Scientist: The target is a histidine-containing phosphotransfer protein from flowering plants.

Target sequence: MESDRLQKLYIDFASVVFREGFLDNQYTQLQQLQDESEPKFVLQVGTLFLEDSGKLINGLRSILDQQDVDFEKLDACVRKLMGSSASIGARRVKNVCMAFHNSCKKGSKEGCLKCLQQVAQEYLLVKRKLETLFKLETQILAAGGSVPLLSQ

Starting minibinder: DDDDDDDDDDKKDKLLKELQKYKNKYILLSAAGDGGPDKSVKKLLRELWILLAFLFADDDDDDSELMDELKEKLEELARMVGKMKEKAKQ

Co-folded model of the target and the binder:
Amino acid sequence: MESDRLQKLYIDFASVVFREGFLDNQYTQLQQLQDESEPKFVLQVGTLFLEDSGKLINGLRSILDQQDVDFEKLDACVRKLMGSSASIGARRVKNVCMAFHNSCKKGSKEGCLKCLQQVAQEYLLVKRKLETLFKLETQILAAGGSVPLLSQ
Amino acid sequence: DDDDDDDDDDKKDKLLKELQKYKNKYILLSAAGDGGPDKSVKKLLRELWILLAFLFADDDDDDSELMDELKEKLEELARMVGKMKEKAKQ
Repeated sequence: MESDRLQKLYIDFASVVFREGFLDNQYTQLQQLQDESEPKFVLQVGTLFLEDSGKLINGLRSILDQQDVDFEKLDACVRKLMGSSASIGARRVKNVCMAFHNSCKKGSKEGCLKCLQQVAQEYLLVKRKLETLFKLETQILAAGGSVPLLSQ
Repeated sequence: DDDDDDDDDDKKDKLLKELQKYKNKYILLSAAGDGGPDKSVKKLLRELWILLAFLFADDDDDDSELMDELKEKLEELARMVGKMKEKAKQ
């Protein structure tokens, strides 16, 4: 069965994503809010996260490019990204945001630049993972199957 | 402690924590239920999660309307989860 094959691929891929900490149990809990009436709810929330996080990271880059870095403005942007990451379960991005927040509090431009590099890298990694998950979810639905609830 | 400032991001974090609280109650009550959870509660939770995602990502400085809408929907969610809890006792 095509949907059974796709579901197995989805479970196998997702197990690696969770094991490596790209996503945490918050993602699974969001899947529990998904049903036949809204089968793409998690995809919708994840897509919002990716679009807005990309903008936030560009904002962080712009603030850090200033002659005089506004660390309060930088920290506000970091906290937005941290909250968005926590809401979808993007654990690795959230963890870098926590370190980034600490560098903002210290007023350490060098620390913030390091954290910017790390958060940009982690964002791209989780983006690729989520895009693969959403592609498989869309293919499962198109094949008449249901998206499996992932376990940790 | 430097985290005691009551700015817009602190209010957003409090809203996230409150929404997570009711999400957790819903999941627990739904696991105990036989006929499945109240679809109205699940729908409201989805709406709140989308609004929260917009609130964290909003580029517009006028977050007050989203915050007010979130607070109103959280009050409704609290009432509906309360009804779920009373129904589970029967």

Colleague: All the structures and binding outcomes here are computed, and none has been measured.

Scientist: Will Phe56→His, in the binder's second helix, let it engage the target more strongly?

Colleague: No, less strongly, the predictions say. Phe56 rests on the target's Lys80, Gly83 and Ser84, while the histidine variant has no reliable placement. A smaller, more polar ring may cover that patch poorly.

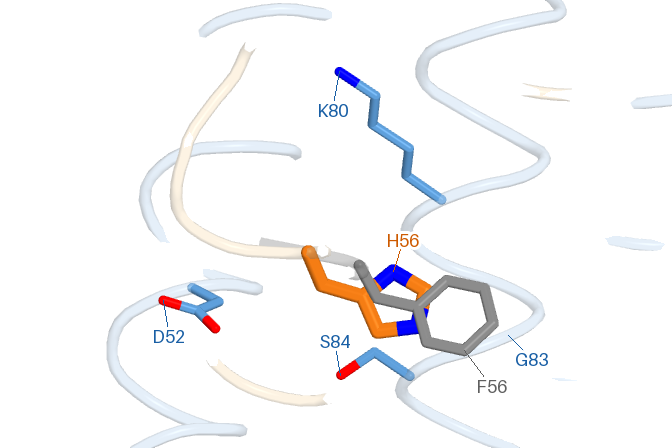
Phe56→His near target Asp52, Lys80, Gly83 and Ser84, with the old side chain gray, the new one orange and target residues blue. These views use one predicted model apiece and draw its polar contacts as dashes; the text counts only contacts that most of the models share.

Scientist: Are Leu45→Trp, Trp49→Phe and Ala57→Asn together harmful or helpful?

Colleague: Very harmful, by prediction. In that same helix, Leu45 touches target Leu33, and Ala57 touches target Asp52. Trp49 lies against the target's Gln26, Leu30, Phe41, Val45 and Ser87, hydrogen-bonding to Ser87's backbone. Phenylalanine cannot donate that bond, but the variant's pose is uncertain and no single mutation can be blamed.

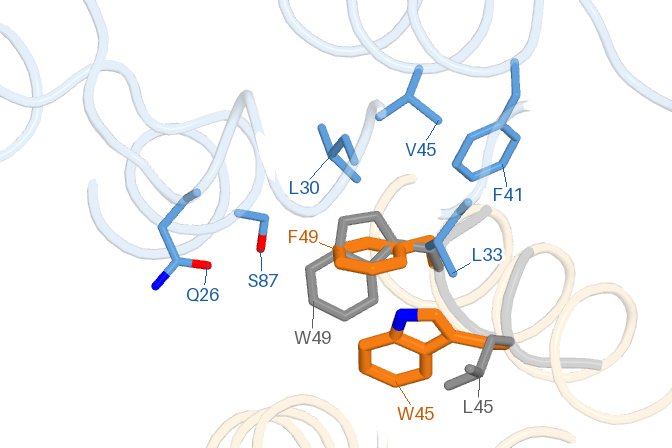
Trp49→Phe and Leu45→Trp near target Leu30, Leu33, Phe41, Val45 and Ser87.

Scientist: Does Arg46→Gln, also in the second helix, favour or disfavour binding?

Colleague: Neither, in the model. Glutamine trades arginine's salt bridge with target Asp35 for a hydrogen bond, keeping the bond to the target's Leu33 backbone and contact with its Glu38 and Phe41. The charge seems dispensable. The starting design remains the running best.

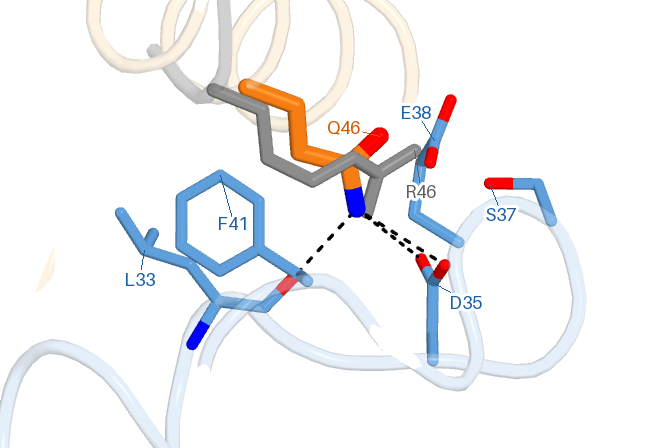
Arg46→Gln beside target Leu33, Asp35, Ser37, Glu38 and Phe41.

Scientist: Suppose we introduce Asp7→Asn in the binder's opening loop. What happens to binding?

Colleague: Predicted binding stays put, so the mutation is not kept. The salt bridge to target Arg79 disappears with nothing replacing it. An exposed charge pair on a loop may be worth little.

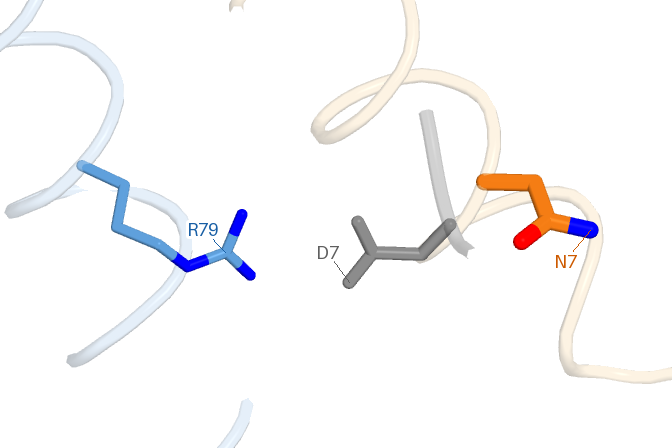
Asp7→Asn near target Arg79.

Scientist: Could Gln20→Arg, in the first helix, boost binding?

Colleague: No, it is expected to reduce binding sharply. Gln20 only grazes target Gln26, yet with arginine the binder finds no dependable pose. That faint contact does not explain so large a loss.

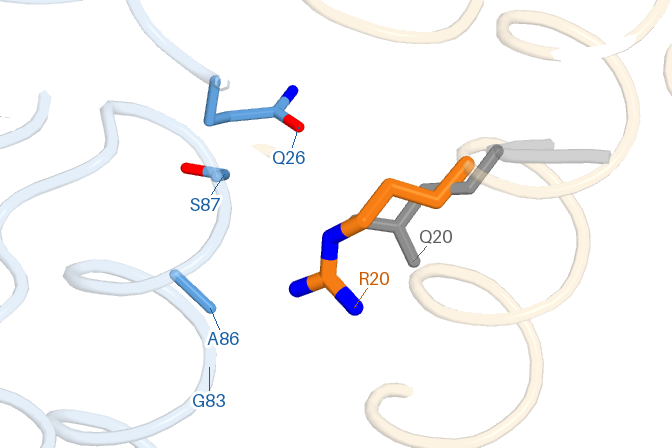
Gln20→Arg near target Gln26, Gly83, Ala86 and Ser87.

Scientist: Does Phe56→Tyr hurt binding?

Colleague: No, it is predicted to help, and this variant becomes the running best. Tyrosine covers the same target residues, Lys80, Gly83 and Ser84. A hydroxyl on a full-sized ring may suit that partly polar surface, though no new hydrogen bond appears to account for the gain.

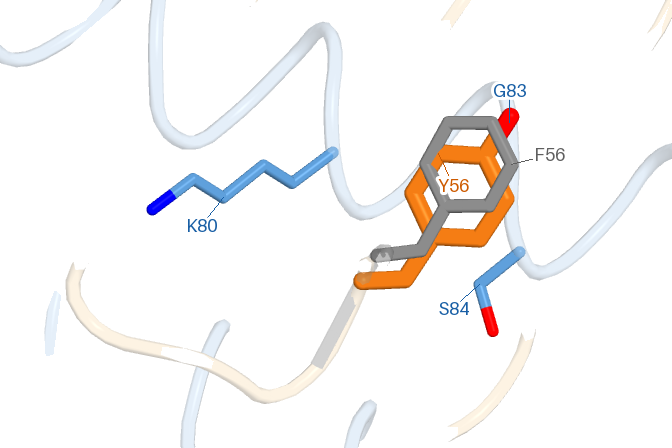
Phe56→Tyr against target Lys80, Gly83 and Ser84.

Scientist: With Tyr56 in place, will Lys42→Phe in the second helix make the binder hold more strongly?

Colleague: No, far less strongly in the prediction. Lys42 leans on target Leu33 and forms a salt bridge with target Asp35. Phenylalanine cannot pair with an acid, which may be why the variant has no trustworthy pose.

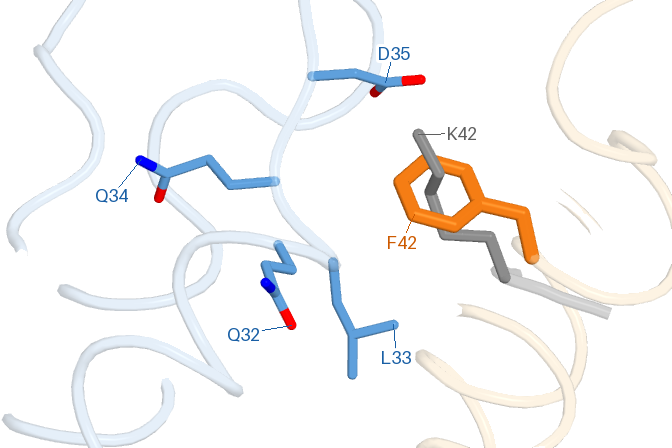
Lys42→Phe near target Gln32, Leu33, Gln34 and Asp35.

Scientist: Is combining Leu16→Ala, Ile50→Val and Tyr56→Met harmful or helpful?

Colleague: The model finds it very harmful. Leu16, in the first helix, covers target Gly83 and Ser87, which alanine no longer holds. Ile50, in the second, meets target Phe41, Gln44 and Leu48, whereas valine just brushes Phe41. Methionine only skims the tyrosine's patch. Packing thins at every site, so the blame cannot be divided.

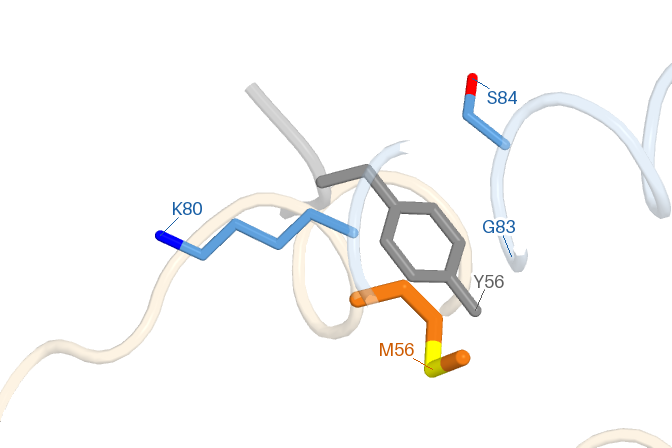
Tyr56→Met near target Lys80, Gly83 and Ser84.

Scientist: Does Leu16→Asn alone favour or disfavour binding?

Colleague: It strongly disfavours predicted binding. Asparagine hydrogen-bonds to target Ser87 but gives up leucine's packing there and on Gly83, and the binder's Trp49 loses its bond to that serine's backbone. Nonpolar bulk seems to matter more here than a polar partner.

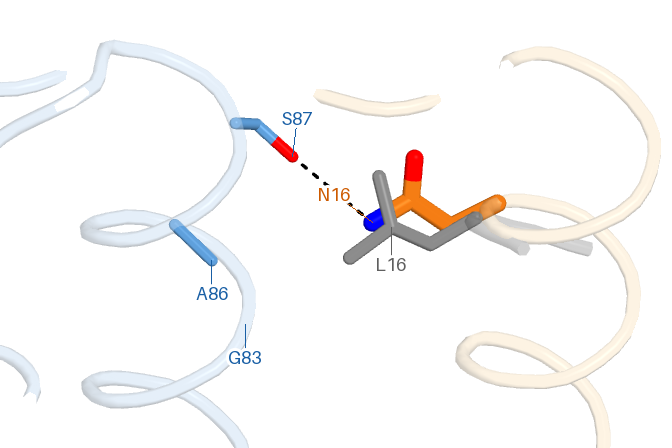
Leu16→Asn beside target Gly83, Ala86 and Ser87.

Scientist: What happens to binding with Lys23→Arg, in the first helix?

Colleague: Computed binding increases, and Arg23 joins Tyr56 in the running best. Arginine keeps lysine's hydrogen bonds to target Gln26 and Gln29 while also settling against Gln29 and Leu33. Its broad, flat tip probably lets it bond and pack at once. The binder's Gln20 also gains a hydrogen bond to target Gln26.

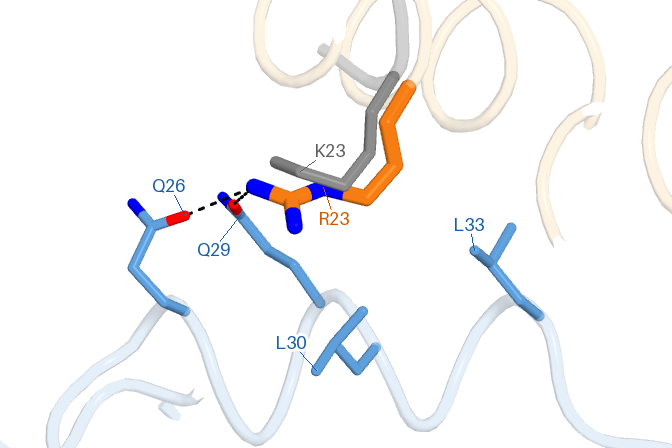
Lys23→Arg beside target Gln26, Gln29, Leu30 and Leu33.

Scientist: Could Gln20→Val, Arg23→Met and Leu45→Tyr together boost binding?

Colleague: No, a steep drop is predicted. Met23 and Tyr45 still touch target Leu33, but the hydrogen bonds from positions 20 and 23 to the target's Gln26 and Gln29 vanish. Leaving those glutamines without partners is a plausible cause, though no mutation is isolated.

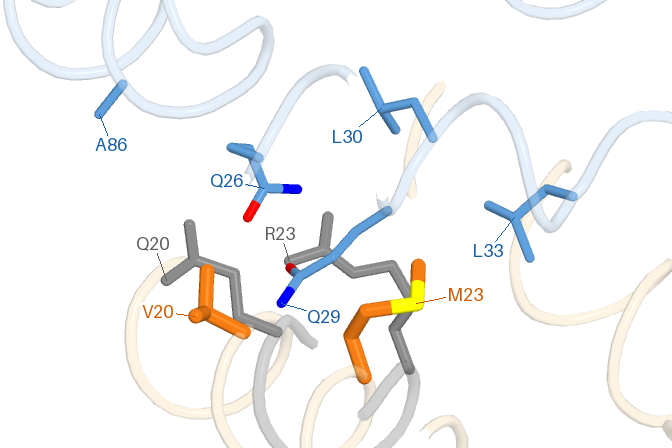
Arg23→Met and Gln20→Val near target Gln26, Gln29, Leu30 and Leu33.

Scientist: Does Leu52→Met, in the second helix, hurt binding?

Colleague: No, modelled binding is essentially unchanged, and leucine stays. It only brushes target Ser87, and methionine makes no lasting contact, so little seems to be at stake.

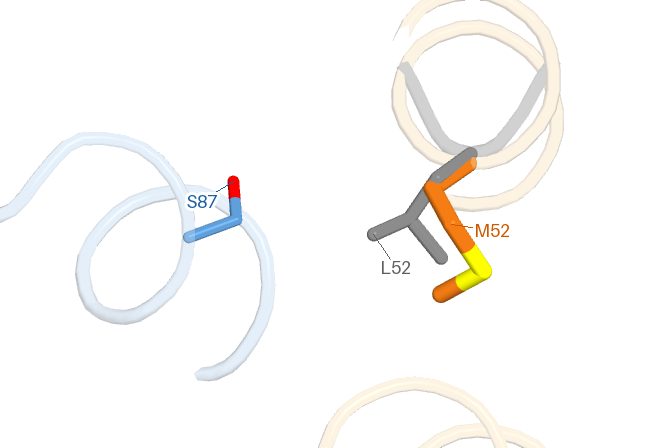
Leu52→Met near target Ser87.

Scientist: Will Asn24→Glu, Arg46→Lys and Phe54→Tyr strengthen the binder's hold?

Colleague: No, it is predicted to be far weaker, and the contacts hardly show why. Position 24, in the first helix, grazes target Gln29 either way. Lys46 keeps arginine's contacts and adds a salt bridge to target Glu38, while Tyr54, in the second helix, rests more fully on target Leu48. The binder's Trp49 does lose its bond to the target's Ser87 backbone, but no cause can be singled out.

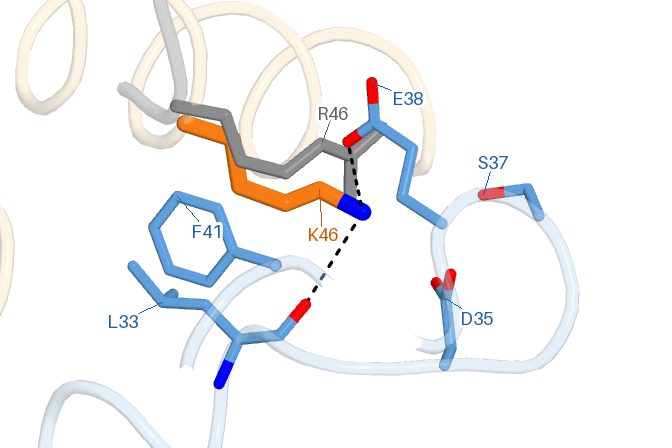
Arg46→Lys beside target Leu33, Asp35, Ser37, Glu38 and Phe41.

Scientist: Is Tyr26→Phe, in the first helix, harmful or helpful?

Colleague: Harmful, according to the model. Both rings lie on target Leu33, so the contacts leave the hydroxyl's apparent value unexplained.

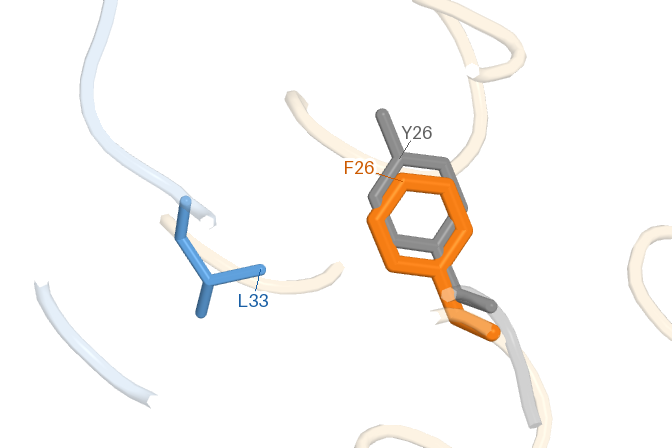
Tyr26→Phe against target Leu33.

Scientist: Does Tyr56→Asp favour or disfavour binding?

Colleague: It heavily disfavours binding in the prediction. Aspartate touches target Lys80 without forming a salt bridge and leaves Gly83 and Ser84 behind. The binder's Asp7 and Asp10 also lose their salt bridges to target Arg79. As with histidine, the patch seems to prefer a larger ring.

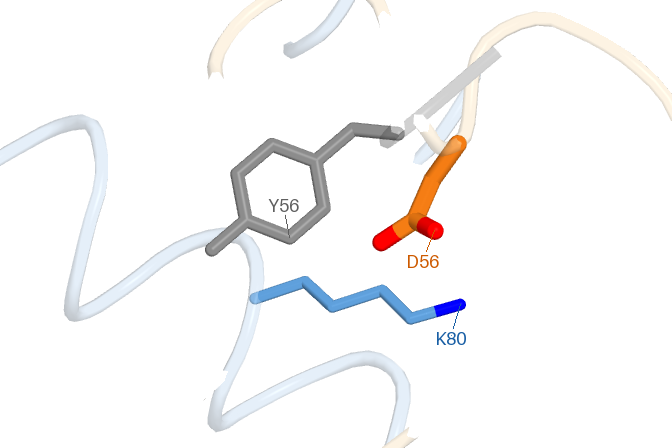
Tyr56→Asp near target Lys80, with the old binder laid onto the new pose.

Scientist: Suppose we introduce Asp6→Leu, Asp9→Asn and Ala57→Leu. What happens to binding?

Colleague: Predicted binding increases, and all three enter the running best. Position 6, in the opening loop, has no steady contact before or after. Asn9, in the first helix, stays against target Arg79 and adds a hydrogen bond to the target's Ala76 backbone. Where Ala57 just grazed target Asp52, leucine reaches Glu51, Asp52 and Lys55, perhaps using the nonpolar stems of those charged side chains. No mutation can take the credit alone.

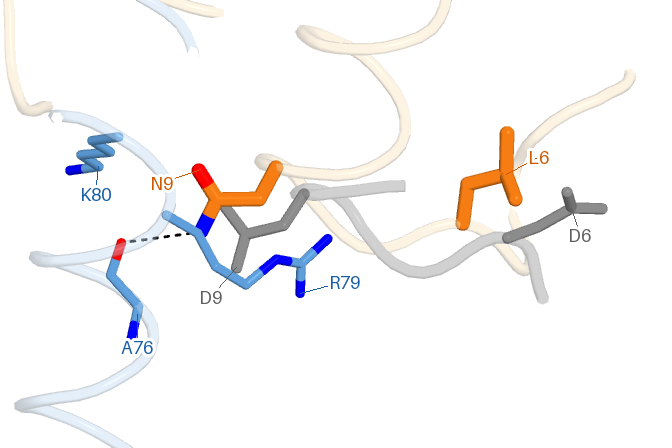
Asp9→Asn and Asp6→Leu near target Ala76, Arg79 and Lys80.

Scientist: Which design is best overall?

Colleague: That variant, carrying Asp6→Leu, Asp9→Asn, Lys23→Arg, Phe56→Tyr and Ala57→Leu. It is predicted to bind far better than the start, with a confidently modelled interface.

Final sequence: DDDDDLDDNDKKDKLLKELQKYRNKYILLSAAGDGGPDKSVKKLLRELWILLAFLYLDDDDDDSELMDELKEKLEELARMVGKMKEKAKQ

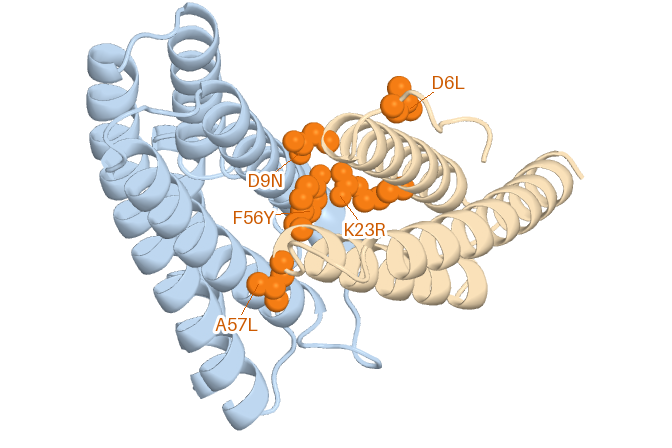
The final complex, with the target pale blue, the binder pale orange and side chains that differ from the start as orange spheres.

Scientist: What does this target want from a binder?

Colleague: The predictions favour a nonpolar core: binder Trp49, Ile50, Ala53 and Phe54 over target Leu30, Phe41 and Leu48, with Leu45 and Tyr26 on target Leu33. Around the target's Gly83, Ser84 and Ser87, they favour leucine at binder position 16 and a large aromatic ring at 56, with tyrosine the best tried.

At the polar edges, they favour binder Gln20 and Arg23 bonding to target Gln26 and Gln29, and Lys42 pairing with target Asp35. Position 46 accepts arginine or glutamine, and the charge at 7 looks optional. Binder Asn9 and Leu57 add contacts, though their support comes only from a combined variant.

The mutations to avoid, on these predictions, are smaller polar residues at 16 or 56, arginine at 20, phenylalanine at 26 or 42, and combinations that thin the packing or strip the hydrogen bonds to the target's glutamines.